Design review: a minibinder for the transcriptional regulator MraZ

The surface this binder covers on MraZ, a transcriptional regulator from an unclassified member of the Planctomycetota, is a patch of phenylalanines and aliphatic side chains edged with polar residues. Helices form most of it, with strands and loops at the sides.

The target sequence, possibly one domain of the protein: MFTGNYRHVVDEKNRIAIPSVLRDCVSEKRDGAGFYITRGLEGCLFMFPPRLWDEFVTDNVSKLPFTSARRNFERAFIAHAFKISCDPQGRIVVPPPLKEYAGLERDVVLVGAPGRIEIWDYNKWQALDEDNTKNLDKLAEELHRGGR

The 65-residue starting binder: MSLLQVLIDALKEMFDEAKKEGDKEDIKYLKRIFEFLQSNVSYYNNPEQQDVVKELEDLRKRFEQ

Co-folded model of the target and the binder:
Amino acid sequence: MFTGNYRHVVDEKNRIAIPSVLRDCVSEKRDGAGFYITRGLEGCLFMFPPRLWDEFVTDNVSKLPFTSARRNFERAFIAHAFKISCDPQGRIVVPPPLKEYAGLERDVVLVGAPGRIEIWDYNKWQALDEDNTKNLDKLAEELHRGGR
Amino acid sequence: MSLLQVLIDALKEMFDEAKKEGDKEDIKYLKRIFEFLQSNVSYYNNPEQQDVVKELEDLRKRFEQ
Repeated sequence: MFTGNYRHVVDEKNRIAIPSVLRDCVSEKRDGAGFYITRGLEGCLFMFPPRLWDEFVTDNVSKLPFTSARRNFERAFIAHAFKISCDPQGRIVVPPPLKEYAGLERDVVLVGAPGRIEIWDYNKWQALDEDNTKNLDKLAEELHRGGR
Repeated sequence: MSLLQVLIDALKEMFDEAKKEGDKEDIKYLKRIFEFLQSNVSYYNNPEQQDVVKELEDLRKRFEQ
């Protein structure tokens, strides 16, 4: 279970260190090696363990009829995904198109969430986190209605 | 148009077609995709995203029928 938020930096080689507490939540035997990284739904990046990503695509999306709606879904989300690996020091290289999409600069925040790690530009995360804190009761009600 | 809105629109279209055809297996797969998206949406965004939250709630109700 990925949890917490962790401030890090993008280094001069476009790498981000994944905190050991998050890396320790995955197992190559269980989850596969590395991550799939893609566009996040709110202008961040999502990283998924390969097992969960493959289940999403193979067991669900690929089972649907090959319609234009399905292809639009695939092109908007799946086609922007990259398979990436951690180096021996636990760092990943952010694909340049995704860095641009998320507006990542030097300071980033890695956020643990159910089934994924999010990568946010630090300033965007700070603004989001301040707004969420101000509206906590209203947001908690919305999460309850989401049925999770 | 946001990424989330694009994905919701595609899901609604696929759901409407699956419902029209009475395809219970497709509805099952669409529900799993919806649950994946819903679990990946941050509800801690500000209240100005109310239209998107309402669309997600309406779609959730359709899957529960």

All structures and binding effects here are computed predictions, not experimental measurements.

The binder's first two helices lie across the target's Phe56, Leu64, Phe73 and Phe77. The end of the second helix and the following loop reach the target's Arg116 and Glu42, while the third helix is largely out of contact. Each round makes one or more edits to the incumbent, the best design so far, and is judged against it.

Round 1 makes E13K and Q49L. The binder's Glu13 rests against the target's Ala69, and its Gln49 only grazes the target's Glu42. The variant scores far below the incumbent and has no reliable bound pose. Reversing a charge at the rim or putting leucine at a polar site could each be costly, but the light original contacts do not explain so large a drop.

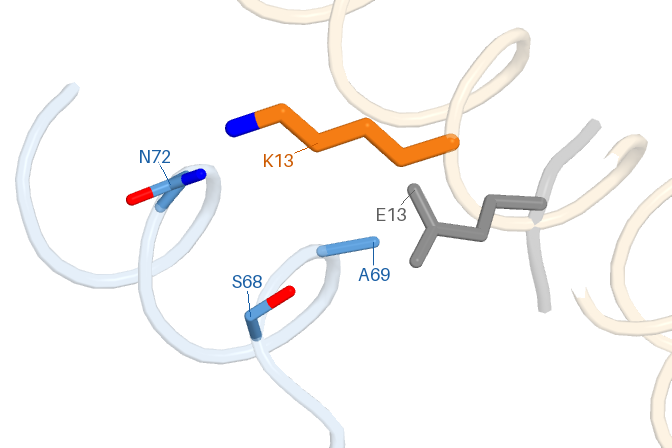
E13K beside the target's Ser68, Ala69 and Asn72, with the old side chain gray, the new one orange and target residues blue. Each close-up shows one of several predicted models, with close polar atoms joined by dashes; some don't hold up in repeat predictions, and the text doesn't count them.

Round 2 pairs R32Q with Y44F. Arg32, on the binder's second helix, lies against the target's Asn60, and Tyr44, in the loop, meets the target's Asn132. The result is a far poorer predicted binder that cannot be placed with confidence. Both edits alter polar groups next to target amides, and either could be responsible.

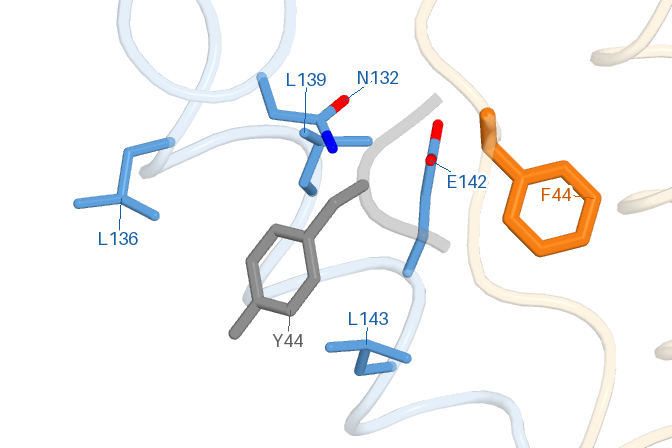
Y44F overlaid on the earlier pose, with the target's Asn132, Leu136, Leu139, Glu142 and Leu143.

Round 3 combines L3Y, E13D and Y29V. The binder's Leu3 sits among the target's Arg39, Leu41, Ala76 and Phe77, its Glu13 touches Ala69, and its Tyr29 covers Asn60, Lys63 and Leu64. This design ranks lower. In a shifted pose, Tyr3 hydrogen-bonds to the target's Arg39 backbone, but Asp13 scarcely reaches Ala69, Val29 loses Lys63, and the binder's Ser42 loses its backbone bond to the target's Glu42. Thinner coverage from the shortened side chains may outweigh what the tyrosine adds.

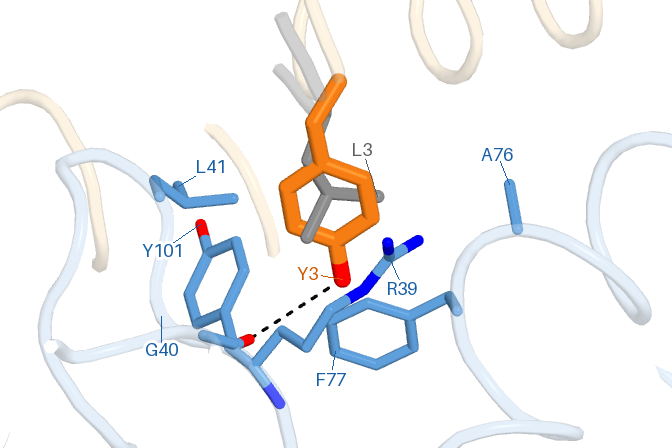
L3Y among the target's Arg39, Gly40, Leu41, Ala76, Phe77 and Tyr101.

In round 4 the edits are L37F and N46E. The binder's Leu37 touches the target's Phe73, and its loop residue Asn46 has no lasting partner. The modelled interface deteriorates. Phe37 reaches further, adding the target's Leu41, Phe56 and Phe77, but the binder's Leu3 loses Phe77 and its Tyr44 loses Asn132. Glu46 also lands near the target's Asp131. Crowding by the ring and repulsion between the acids are both plausible causes.

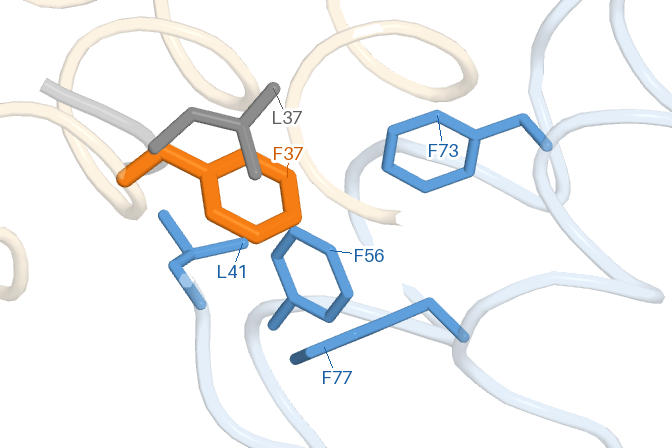
L37F with the target's Leu41, Phe56, Phe73 and Phe77.

Round 5 tests L7W alone. Leu7, on the binder's first helix, nestles against the target's Phe73 and Phe77. The edit is predicted to weaken binding severely, and no dependable pose emerges. Tryptophan is hydrophobic too, but its rigid double ring is probably too large for a space that leucine already fills.

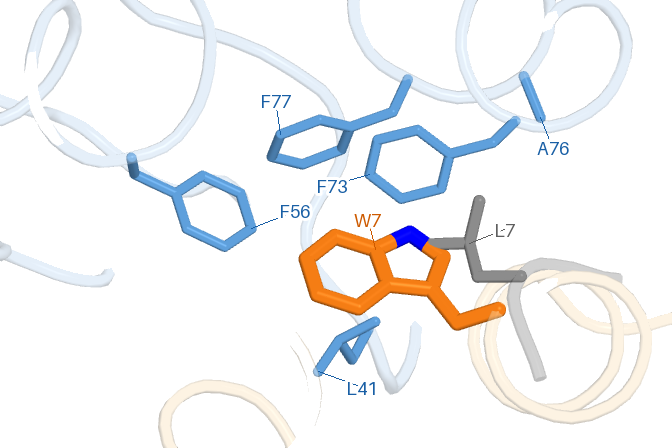
L7W with the target's Leu41, Phe56, Phe73, Ala76 and Phe77.

Round 6 makes D51K on the binder's third helix, where Asp51 has no steady contact with the target. The variant ranks about level with the incumbent, which stays. Lys51 finds no partner either, so the charge reversal is probably too remote to matter.

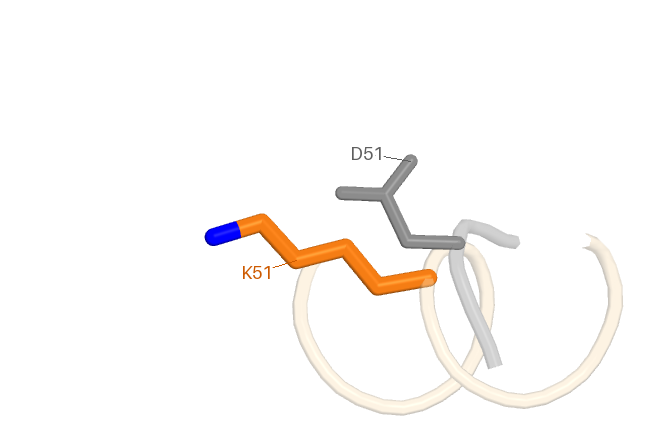
D51K, with no target residue near enough to be drawn.

Round 7 brings together L3I, L4E and I33T. The binder's Leu3 occupies its site by the target's Leu41 and Phe77, its Leu4 brushes Leu41, and its Ile33 sits centrally against Phe56, Asn60, Val61 and Phe73. The design scores far below the incumbent, with no trustworthy pose. Threonine brings a hydroxyl into the hydrophobic centre and glutamate puts a charge beside a target leucine. Both are likely liabilities, though none of the edits is isolated.

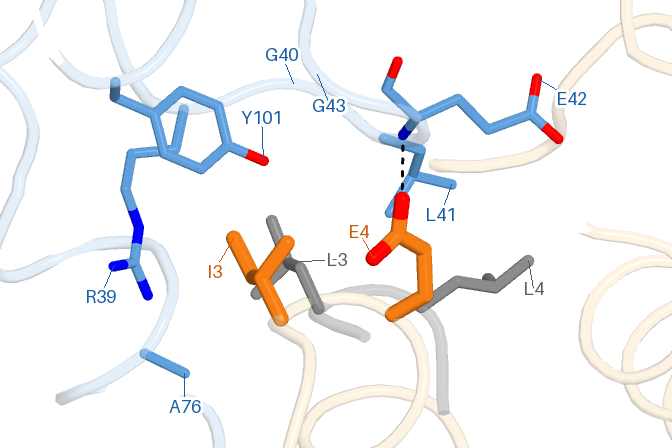
L3I and L4E with the target's Arg39, Gly40, Leu41, Glu42, Gly43, Ala76 and Tyr101.

Round 8 changes the binder's Arg60, a third-helix residue with no persistent target contact, through R60M. Predicted binding is essentially unchanged, and the edit is not kept. Met60 also stays clear of the target. The binder's Leu37 slips off the target's Phe73 at no evident cost.

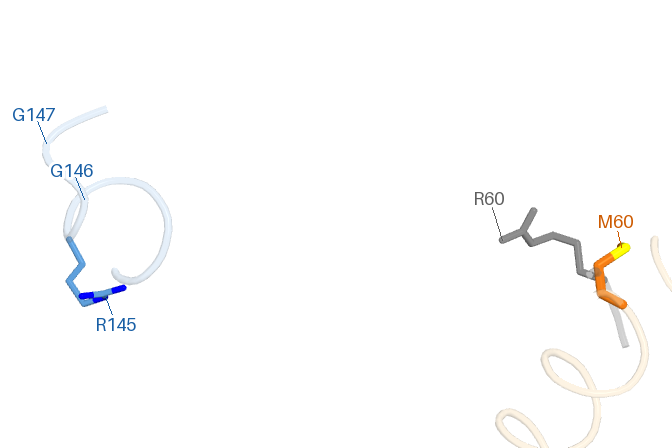
R60M with the target's Arg145, Gly146 and Gly147.

Round 9 consists of E13D, Q38D and Y43F. The binder's Glu13 touches the target's Ala69, its Gln38 has no regular partner, and its Tyr43 skims Leu139 and Glu142. The variant ranks far lower and its placement is uncertain. These sparse contacts offer little explanation, although aspartate favors helices less than the residues it replaces and might unsettle the binder's fold.

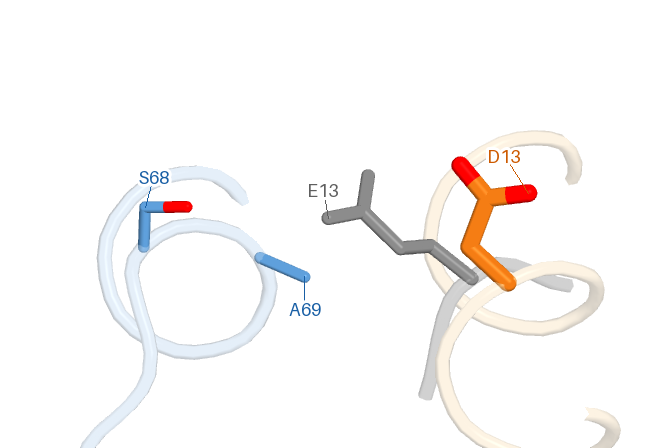
E13D overlaid on the earlier pose, with the target's Ser68 and Ala69.

Round 10 joins L3Y to R32N. The binder's Leu3 contacts the target's Arg39, Leu41, Ala76 and Phe77, and its Arg32 leans on Asn60. The variant is a better predicted binder and becomes the incumbent, carrying both edits. Tyr3 hydrogen-bonds to the target's Arg39 backbone and reaches Tyr101, while Asn32 hydrogen-bonds to Asn60. The pose shifts, with the binder's Phe36 trading the target's Phe77 for Trp53 and its Leu37 picking up Phe77. Pairing two short amides may suit this polar rim, but the credit cannot be divided between the edits.

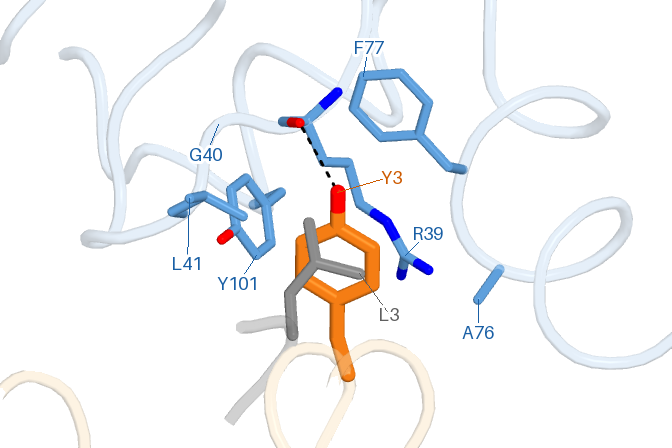
L3Y with the target's Arg39, Gly40, Leu41, Ala76, Phe77 and Tyr101.

Round 11 makes Y3L, A10L and S42G. The binder's Tyr3 bonds to the target's Arg39 backbone, its Ala10 touches Phe73, and its Ser42 has no steady contact in this pose. The edits are predicted to weaken binding sharply, leaving no credible pose. Glycine could loosen the binder's loop, but this round cannot separate that from the lost tyrosine or the added bulk at position 10.

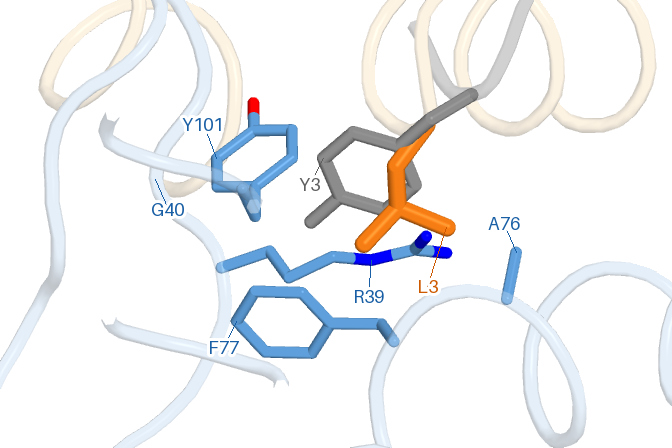
Y3L overlaid on the earlier pose, with the target's Arg39, Gly40, Ala76, Phe77 and Tyr101.

Round 12 combines A10L, D26T and V53I. The binder's Ala10 meets the target's Phe73, its Asp26 lies against Leu64, and its Val53 is away from the interface. The modelled interface improves, and all three edits pass into the new incumbent. Leu10 spans the target's Asn72 and Phe73, Thr26 rests on Pro65, and Ile53 makes no steady contact. The binder's Met14 regains Leu64, and Tyr3 moves its hydrogen bond to the Ala76 backbone. Fuller cover of Phe73 and removal of a charge beside a nonpolar loop are both reasonable explanations.

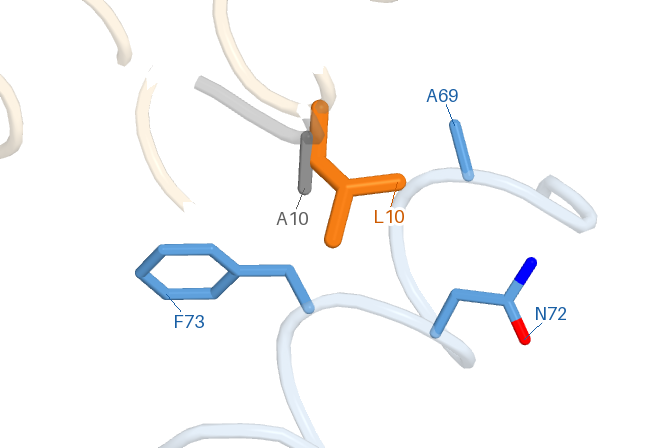
A10L with the target's Ala69, Asn72 and Phe73.

Round 13 applies L30A and F36Q. The binder's Leu30 touches the target's Leu64, and its Phe36 sits in a pocket formed by Phe48, Leu52, Trp53, Phe56 and Phe77. The variant scores far below the incumbent and has no convincing pose. Both edits strip away hydrophobic surface, and a polar amide is probably a poor occupant of so aromatic a pocket.

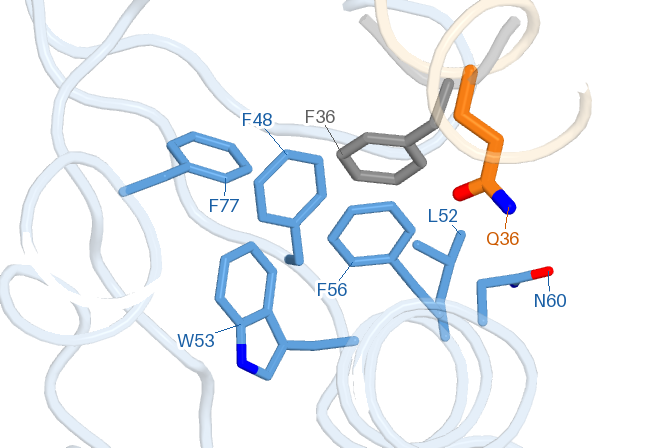
F36Q overlaid on the earlier pose, with the target's Phe48, Leu52, Trp53, Phe56, Asn60 and Phe77.

Round 14 makes L7N and L37I. The binder's Leu7 contacts the target's Phe73, Ala76 and Phe77, and its Leu37 contacts Leu41 and Phe77. The result is a much poorer predicted binder. Asn7 and Ile37 each lie against the target's Phe73 and Phe77, so contact survives but its chemistry changes. Burying an amide against those rings is the likelier cost. Together with L7W, this suggests that position 7 needs both moderate size and nonpolar character.

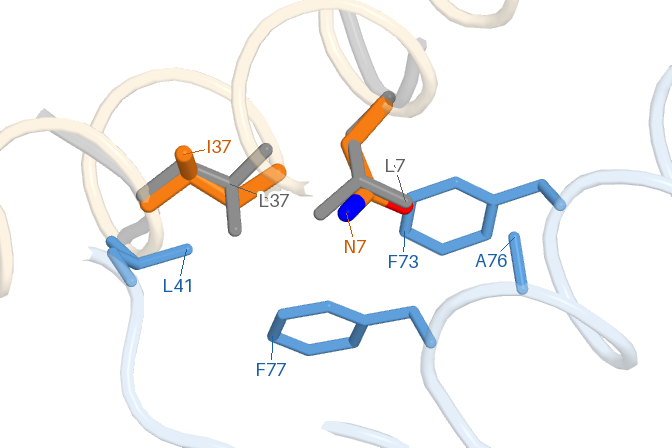
L7N and L37I with the target's Leu41, Phe73, Ala76 and Phe77.

Round 15 pairs Y29F with F36I. The binder's Tyr29 lies along the target's Asn60 and Lys63, and its Phe36 fills the aromatic pocket. The design ranks far lower, and no pose is well supported. Isoleucine is nonpolar but may not fill the pocket as a flat ring does. Losing the tyrosine hydroxyl at the polar rim could also contribute.

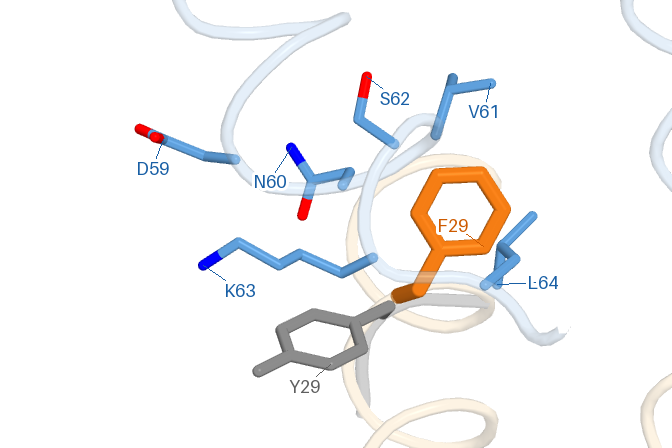
Y29F overlaid on the earlier pose, with the target's Asp59, Asn60, Val61, Ser62, Lys63 and Leu64.

Round 16 makes F36V and S42Y. The binder's Phe36 occupies the same pocket, and its Ser42 forms a backbone hydrogen bond with the target's Glu42. The modelled interface deteriorates. In a shifted pose, Val36 keeps the target's Phe48 and Phe56 and gains a backbone bond to Arg116, but loses Leu52, Trp53 and Phe77. Tyr42 only grazes Asn132, and the binder's Asn40 loses its hydrogen bond to Arg116. An underfilled pocket would fit every replacement tried at position 36, although each came with another edit.

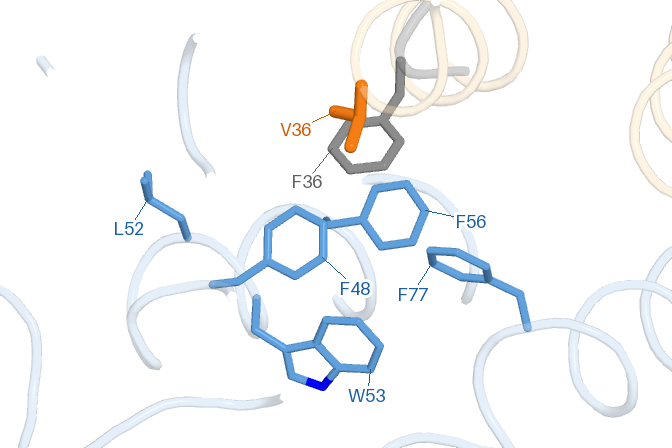
F36V with the target's Phe48, Leu52, Trp53, Phe56 and Phe77.

Round 17 tests Y3L alone. The binder's Tyr3 contacts the target's Arg39, Leu41, Ala76 and Phe77 and hydrogen-bonds to the Ala76 backbone. The edit is predicted to strengthen binding and is kept. Leu3 holds the same neighbors without the hydrogen bond. The binder's Leu10 now reaches Ala69 and its Ser42 bonds to Glu118, while its Leu37 leaves Phe77. The smaller side chain may let the binder seat more comfortably. In hindsight, R32N looks the likelier source of the gain in round 10. Since leucines at positions 3 and 10 coexist here, suspicion in round 11 falls on S42G, though that variant also lacked Thr26 and Ile53.

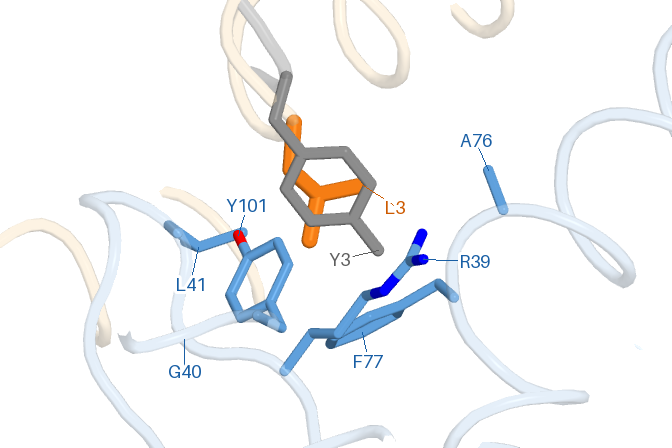
Y3L with the target's Arg39, Gly40, Leu41, Ala76, Phe77 and Tyr101.

This last incumbent is the best design overall. It differs from the start by A10L, D26T, R32N and V53I, ranks far higher, and has a confidently predicted interface.

Its sequence is: MSLLQVLIDLLKEMFDEAKKEGDKETIKYLKNIFEFLQSNVSYYNNPEQQDVIKELEDLRKRFEQ

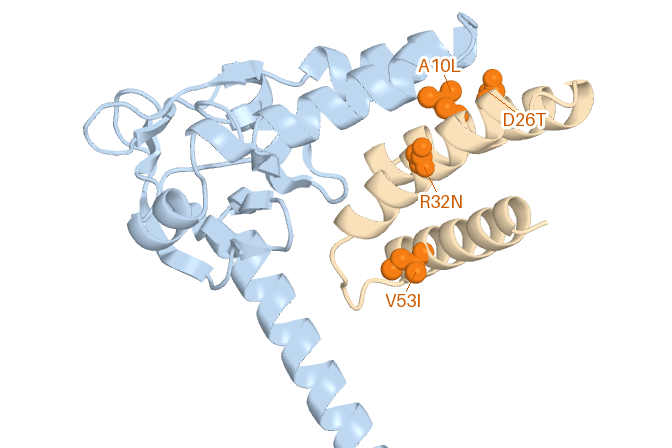
The final complex, with the target pale blue, the binder pale orange and the side chains that differ from the start shown as orange spheres.

For this target, the predictions favor closely fitted hydrophobic side chains on two helices. On the binder's first helix, that means leucine at position 3 by the target's Leu41 and Ala76, at position 7 against Phe73 and Phe77, and at position 10 over Phe73, with Met14 reaching Leu64. On the second helix, they favor Ile33 at the centre, Leu30 and Leu37 flanking it, and phenylalanine at position 36 in the aromatic pocket.

At the rim, the favored binder residues are mostly uncharged and polar: Thr26 by the target's Pro65, Tyr29 and Asn32 at Asn60, Ser39 and Asn40 bonding to Arg116, and Ser42 bonding to Glu42 and Glu118. The binder's Glu13 is also worth keeping, as every variant that replaced it ranked lower. Positions 51 and 60 on its third helix appear tolerant.

The predictions argue against extra bulk at binder position 7, polar groups at 7, 33 or 36, smaller side chains at 36, glycine or tyrosine at 42, and an acid near the target's Asp131. The evidence is firmest for leucine over tryptophan at 7 and over tyrosine at 3, which were tested singly. The other interface preferences are inferred from grouped edits and modelled contacts.